Engineer: The target is 6-phosphogluconolactonase from Actinomycetota: MRHNLEILDDPDAVATRAADEVALHAINAVSDHGRFTFAVSGGHTPWNMLAALATRDLPWQNITVFQVDERVAPDGDPDRNLTHLRESLGAAAAQLVPMPVTDADLEAAAHRYAELLPARFDLVHLGLGPDGHTASLIPGDPVLTVTDRLIALTRPYQGRPRMTLTYPALARADHLIWLITGANKRTPLRKLLAGDSTIPAGRVEAARSFVLADKDAAGS

The starting minibinder is: MPKPIARRDRRVLRAFEATDRELDRMIRRSRDTKERQRLIRLLADVRLAHYWYEQGAKRRAARR

Folding the sequences together gives this model.
């Protein structure tokens, strides 16, 4: 898989550039087929990107936001991606489709979330871990072998199980946008750009991929 | 069947399209990262303005 790379000065420049790119995708999708379906990962830079996006007078009523992954934790917990996603979007009137990680039966909840997913995502935002993971597709986890489900649960990672889009679900993306910042991402970024399938991120397949990195991640 | 957008509104929509094409050409040719970022921001603003103008034009046409 080929990635289009753009390198920016710092994480704030990445967030700002990403917000403009997402806005262009949203306007194009709504103009073309009436809706924009967008799946988001968490992180400091993505929250800043979403906050910047939320200041724009986009056609929010035609925008649906899904989660790429979520920590299994109570509502309102600062470990939840949803806590920060809601804060970043603020008053923007997008339809938010949260992962149901507080349900008693998490496997049934994952199945129900899979039924809500669109046939295609217009755009999926991804991050990159220092270990080469993306979403919650974590090295050594059985989730890496899932081919028959769109949503799966992981073993505990950093103290919590996670619910995540699987490789089949990510393959529904028309476009990927990666936000990758920090010097600890140098090695996994180089592997991602080389198409190295020994890291989980290197196995993601989609029609188009755009990578926004800061200078620290790119080694410049 | 939707009513046709008014001629004056179609002229404005064509101007948005022409501006979009020129900004796209400028972005593709830009070698300065900061200039490129400013042009991309401007393109996003132009496309958003174009979208809302077109929605207004459709509403005006429907009221006739």
């Amino acid at each position: 898989m080929r990635h289009n790379l753009e390198i920016l000065d710092d994480p704030d420049a990445v967030a700002t550039r990403a917000a403009d790119e997402v806005a262009l995708h949203a306007i194009n999708a709504v103009s073309d087929h009436g809706r924009f379906t967008f799946a988001v990962s968490g992180g400091h830079t993505p929250w800043n990107m979403l906050a910047a996006l939320a200041t724009r007078d986009l056609p929010w009523q035609n925008i649906t936001v899904f989660q790429v992954d979520e920590r299994v934790a109570p509502d309102g917990d600062p470990d939840r991606n949803l806590t920060h996603l809601r804060e970043s979007l603020g008053a923007a009137a997008a339809q938010l489709v949260p992962m149901p990680v507080t349900d008693a039966d998490l496997e049934a909840a994952a199945h129900r979330y899979a039924e809500l997913l669109p046939a295609r995502f217009d755009l999926v935002h991804l991050g990159l871990g220092p270990d080469g993971h993306t979403a919650s597709l974590i090295p050594g986890d059985p989730v890496l072998t899932v081919t028959d489900r769109l949503i799966a649960l992981t073993r505990p990672y950093q103290g919590r199980p996670r619910m995540t889009l699987t490789y089949p679900a990510l393959a529904r993306a028309d476009h990927l946008i990666w936000l990758i910042t920090g010097a600890n991402k140098r090695t996994p970024l180089r592997k991602l750009l080389a198409g190295d399938s020994t890291i989980p991120a290197g196995r993601v397949e989609a029609a188009r991929s755009f990578v926004l990195a800061d200078k620290d991640a790119a080694g410049s | 069947m939707p009513k046709p957008i008014a001629r004056r509104d179609r002229r404005v929509l064509r101007a948005f399209e022409a501006t979009d094409r020129e900004l796209d050409r400028m972005i593709r040719r830009s070698r300065d990262t900061k200039e490129r970022q400013r042009l991309i921001r401007l393109l996003a603003d132009v496309r958003l303005a174009h979208y809302w103008y077109e929605q207004g034009a459709k509403r005006r046409a429907a009221r006739r």

Analyst: All structures and binding effects discussed here are computed rather than measured.

Engineer: I'm deciding whether to order the binder's Tyr51→Ser variant. Does it bind better or worse than the starting design?

Analyst: Much worse; predicted binding drops sharply. Tyr51, on the binder's second helix, rests against the target's Val30 and Pro59. With serine, no reliable binding pose emerges, probably because it is too small to cover that nonpolar patch.

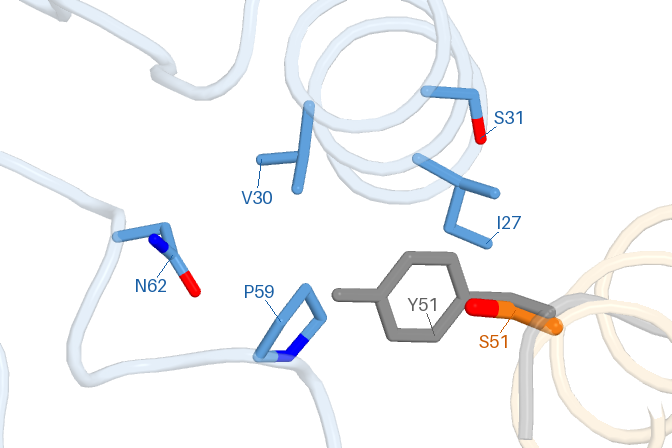
Tyr51→Ser on the earlier pose near target Val30 and Pro59, with the old side chain gray, the new orange and target residues blue. Here and below, any dashes link polar atoms that lie close in one sampled model; only those that persist from model to model count as bonds in the text.

Engineer: Will the target be bound less tightly after Tyr51→Pro?

Analyst: Yes, far less tightly in the prediction, again without a dependable pose. Proline also removes the aromatic ring, and may distort the helix besides.

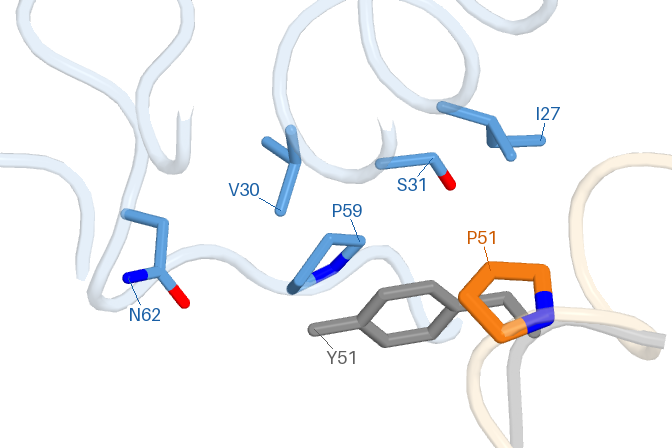
Tyr51→Pro overlaid on the earlier pose, near target Val30 and Pro59.

Engineer: Up, down, or flat: binding after Leu43→Glu?

Analyst: Down steeply, as modelled. The binder's Leu43, on the same helix, lies against target Leu24, while the glutamate design finds no convincing placement. A charge likely suits that greasy contact poorly.

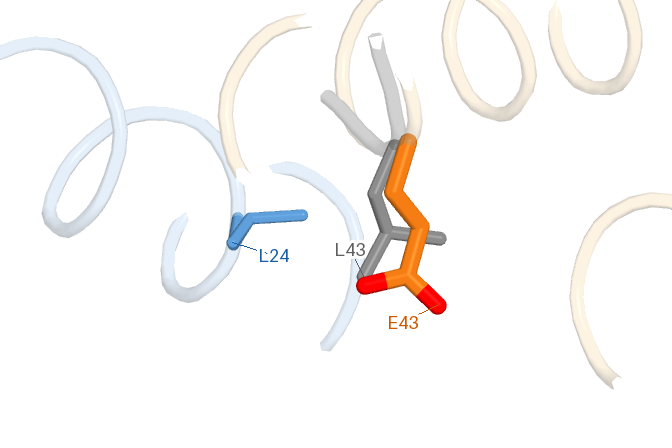
Leu43→Glu overlaid on the earlier pose, beside target Leu24.

Engineer: Is binding worse or better with Arg36→Lys?

Analyst: Neither; predicted binding is about unchanged. Early in the second helix, either positive side chain only grazes target Glu6, so little seems at stake. The starting design remains the incumbent.

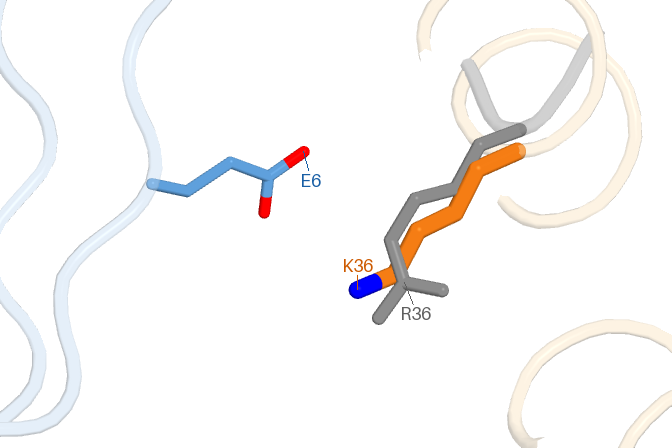
Arg36→Lys beside target Glu6.

Engineer: In which direction does Gln37→Arg push binding?

Analyst: Downward, by prediction. Glutamine brushes the target's Glu6, Leu8, Thr16, Arg17 and Asp20, whereas arginine settles against Leu8. Those contacts don't clearly explain the loss.

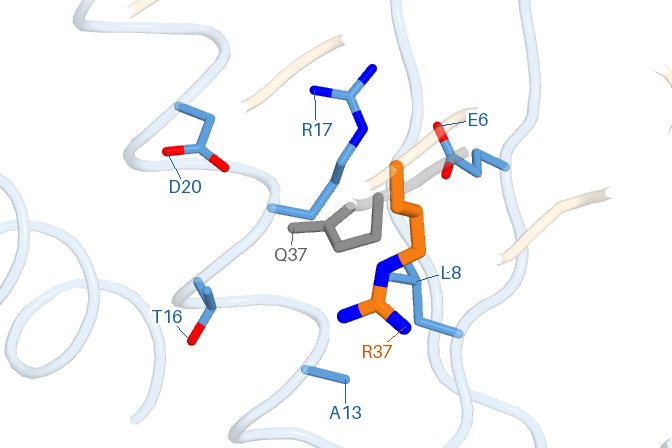
Gln37→Arg among target Glu6, Leu8, Thr16, Arg17 and Asp20.

Engineer: Does Leu43→Ile impair binding?

Analyst: Yes, predicted binding is severely impaired. Leucine's contact with target Leu24 gives way to an uncertain pose. Isoleucine is also hydrophobic but branches nearer the backbone, so shape apparently matters here too.

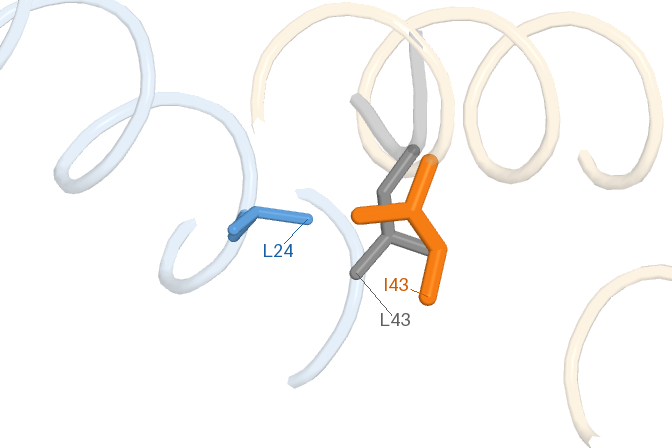
Leu43→Ile beside target Leu24.

Engineer: I'm considering ordering Leu48→Ile. Does it bind better or worse than the incumbent?

Analyst: Much better; predicted binding improves greatly, and this design becomes the incumbent. Leucine, midway along the second helix, meets the target's Ile27, Asp57 and Leu58. Isoleucine keeps those and adds target Arg56, while the binder's Tyr51 now reaches target Ile27. Its branching may seat the helix more snugly against the target's helix and loop.

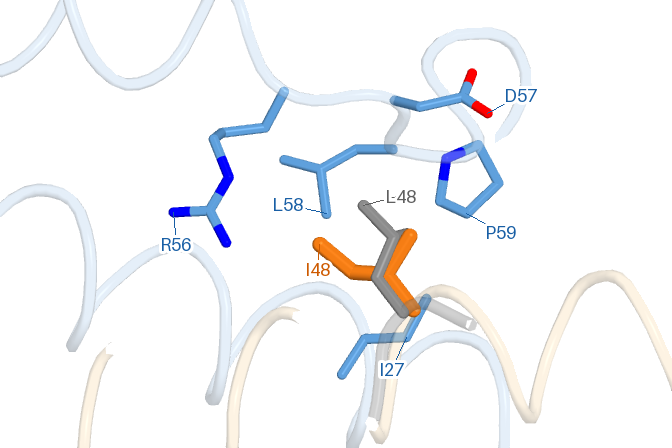
Leu48→Ile among target Ile27, Arg56, Asp57 and Leu58.

Engineer: Will the target be bound less tightly after Trp52→Tyr?

Analyst: Yes, it is expected to be held far less tightly. The binder's Trp52 hydrogen-bonds to the backbone of target Asp57 and leans on Pro59 in that loop. Tyrosine yields no trustworthy pose; perhaps its hydroxyl cannot match the position of tryptophan's ring NH.

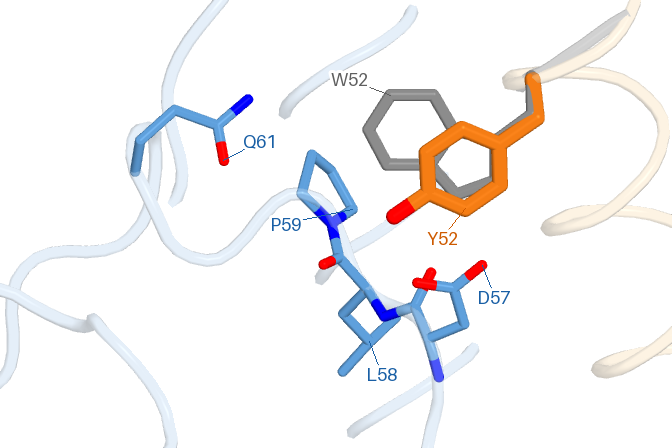
Trp52→Tyr overlaid on the earlier pose, near target Asp57 and Pro59.

Engineer: Up, down, or flat after Arg36→Pro?

Analyst: Flat, as computed, so the incumbent stays. There, the binder's Arg36 forms a salt bridge with target Glu6 but sits near the like-charged target Arg17. Proline makes no lasting contact. Losing both attraction and repulsion may balance out, and proline is often tolerated near a helix's start.

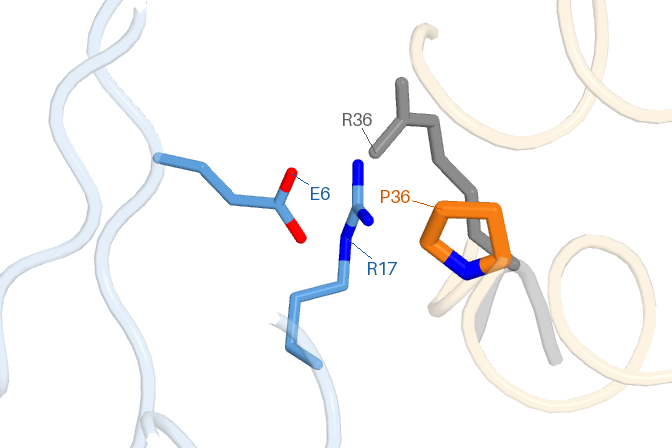
Arg36→Pro near target Glu6 and Arg17.

Engineer: Is binding worse or better with Arg41→Asp?

Analyst: Far worse, in the prediction. The binder's Arg41 lies against target Asp20 and forms a salt bridge with it, despite the target's Arg56 nearby. With aspartate the binder docks differently, and residue 41 makes a backbone hydrogen bond to target Arg190. Repulsion from Asp20 plausibly disfavors the original placement.

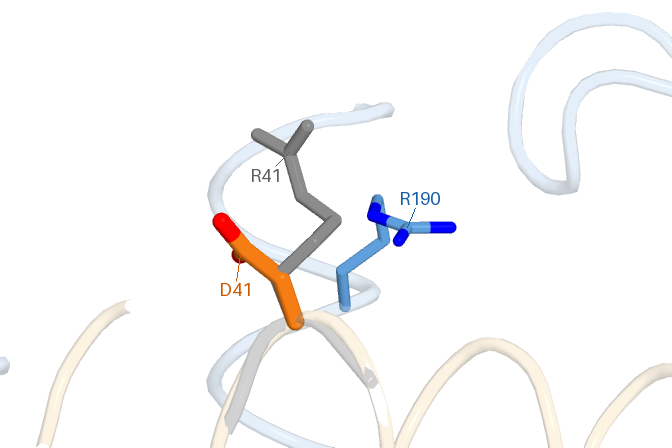
Arg41→Asp near target Arg190, with the old binder overlaid on the new pose.

Engineer: In which direction does Gln37→Arg push binding, now that the binder carries Ile48?

Analyst: Nowhere; predicted binding stays put, and glutamine is retained. Here glutamine rests on target Arg17. Arginine instead forms a salt bridge with the target's Glu6, hydrogen-bonds to its Ile7 backbone and touches its Leu8. Meanwhile the binder's Arg36 loses its own Glu6 bridge and its closeness to Arg17, so the mutation may merely trade interactions.

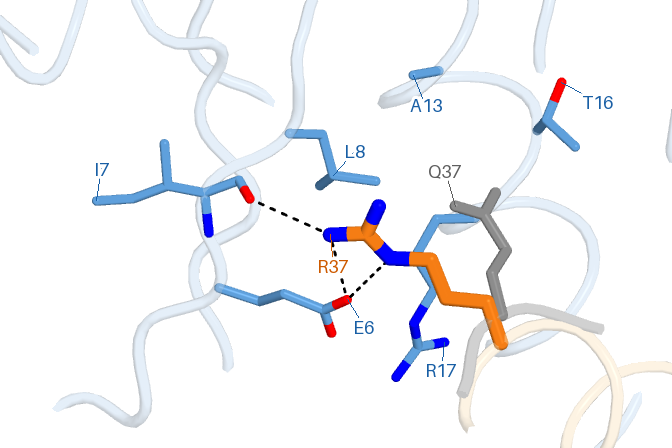
Gln37→Arg among target Glu6, Ile7, Leu8 and Arg17.

Engineer: Does Arg38→Ala impair binding?

Analyst: No, it improves predicted binding, and Ala38 joins Ile48 in the incumbent. Neither arginine nor alanine touches the target consistently, so contacts don't explain the gain. Alanine might steady the second helix or ease crowding of positive charge.

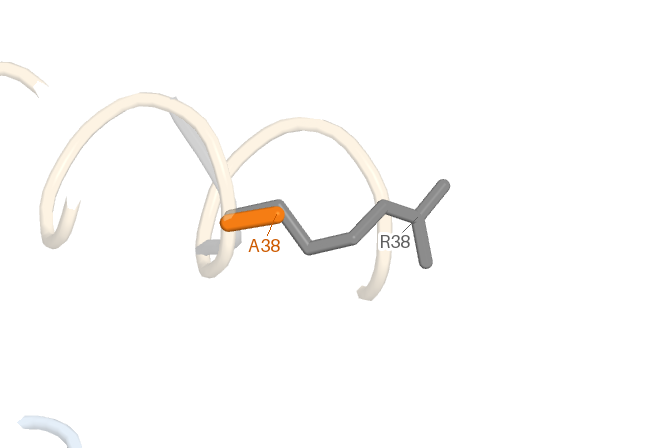
Arg38→Ala, with no target residue close enough to draw.

Engineer: Suppose I order Gln55→Glu. Does it bind better or worse than the incumbent?

Analyst: Worse; predicted binding drops. Late in the second helix, neither side chain keeps contact with the target, though the binder's Trp52 now also presses against target Asp57. The contacts leave this decline unexplained.

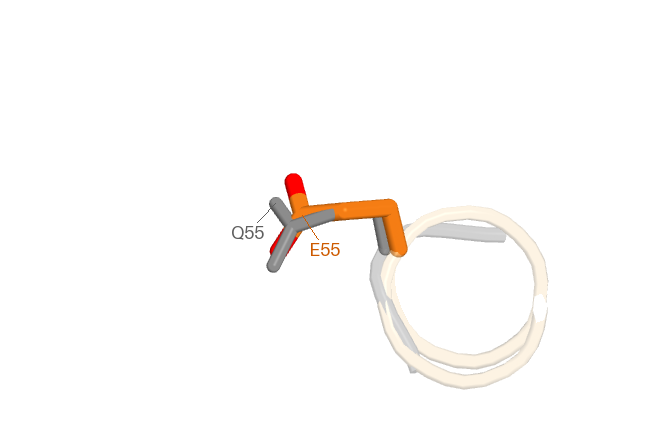
Gln55→Glu, with no target residue near enough to show.

Engineer: Will the target be bound less tightly after Ile48→Lys?

Analyst: Yes, much less tightly, as modelled. Isoleucine nestles among the target's Ile27, Arg56, Asp57 and Leu58, whereas lysine leaves the pose unresolved. Burying a positive charge by Ile27 and Arg56 is probably costly.

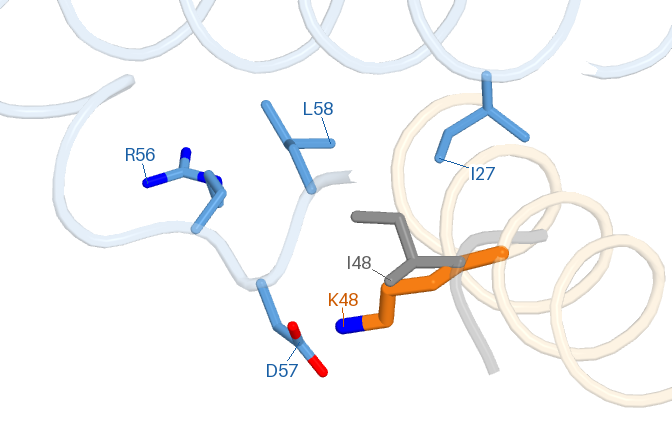
Ile48→Lys among target Ile27, Arg56, Asp57 and Leu58.

Engineer: Up, down, or flat: binding after Ile40→Asp?

Analyst: Far down, by prediction. The binder's Ile40 lies against target Arg17. Aspartate could in principle pair with arginine, but the binder shifts pose and the new residue holds no stable contact. The site seems to need nonpolar packing, perhaps along arginine's carbon chain.

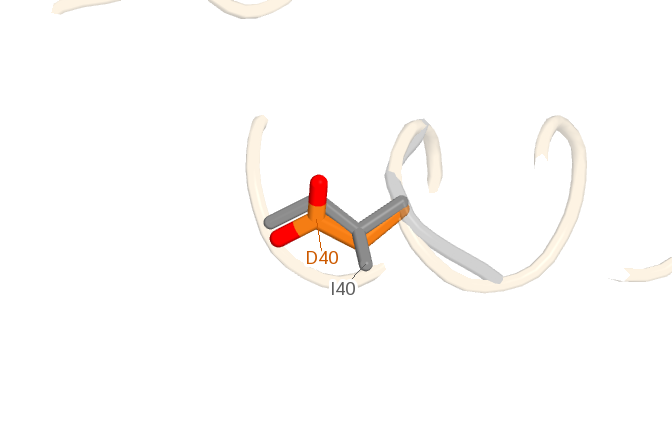
Ile40→Asp with the old binder overlaid on the new pose and no target residue close enough to draw.

Engineer: Is binding worse or better with Trp52→His?

Analyst: Neither; computed binding is about the same, so tryptophan stays. Histidine keeps the hydrogen bond to target Asp57's backbone, and swaps contact with target Pro59 for packing and further hydrogen bonding with Asp57. Histidine and tryptophan both offer a ring NH, which may explain why tyrosine fares differently.

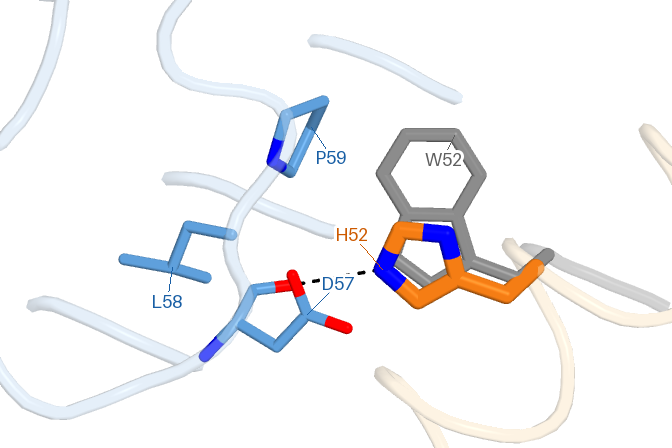
Trp52→His near target Asp57, Leu58 and Pro59.

Engineer: Which design is best overall?

Analyst: The one carrying Leu48→Ile and Arg38→Ala, with a confidently modelled interface and far better predicted binding than the start: MPKPIARRDRRVLRAFEATDRELDRMIRRSRDTKERQALIRLLADVRIAHYWYEQGAKRRAARR

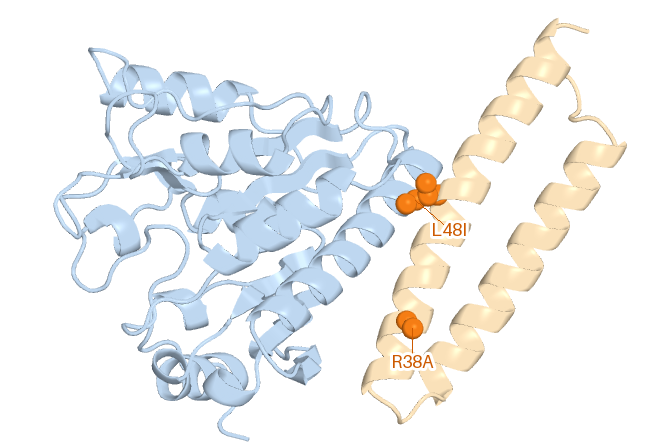
The final complex, with the target pale blue, the binder pale orange and the side chains from Leu48→Ile and Arg38→Ala as orange spheres.

Engineer: What does this target want from a binder?

Analyst: The predictions favor a helix with closely fitted nonpolar side chains: Ile40 against target Arg17, Leu43 against target Leu24, and Ile48 between target Ile27 and the Arg56–Leu58 loop. Leucine and isoleucine are not interchangeable at 43 or 48. They also favor the binder's Tyr51 ring over target Ile27, Val30 and Pro59, tryptophan or histidine at 52 for target Asp57's backbone, and Arg41 beside target Asp20. The binder's Ala44, Asp45 and Arg47 also make contacts, but no mutation tests them.

Binder position 36 tolerates lysine or proline, arginine at 37 brings no gain, and alanine is preferred to arginine at 38. The predictions argue against acidic residues at 40, 41, 43 and 55, lysine at 48, serine or proline at 51, and tyrosine at 52.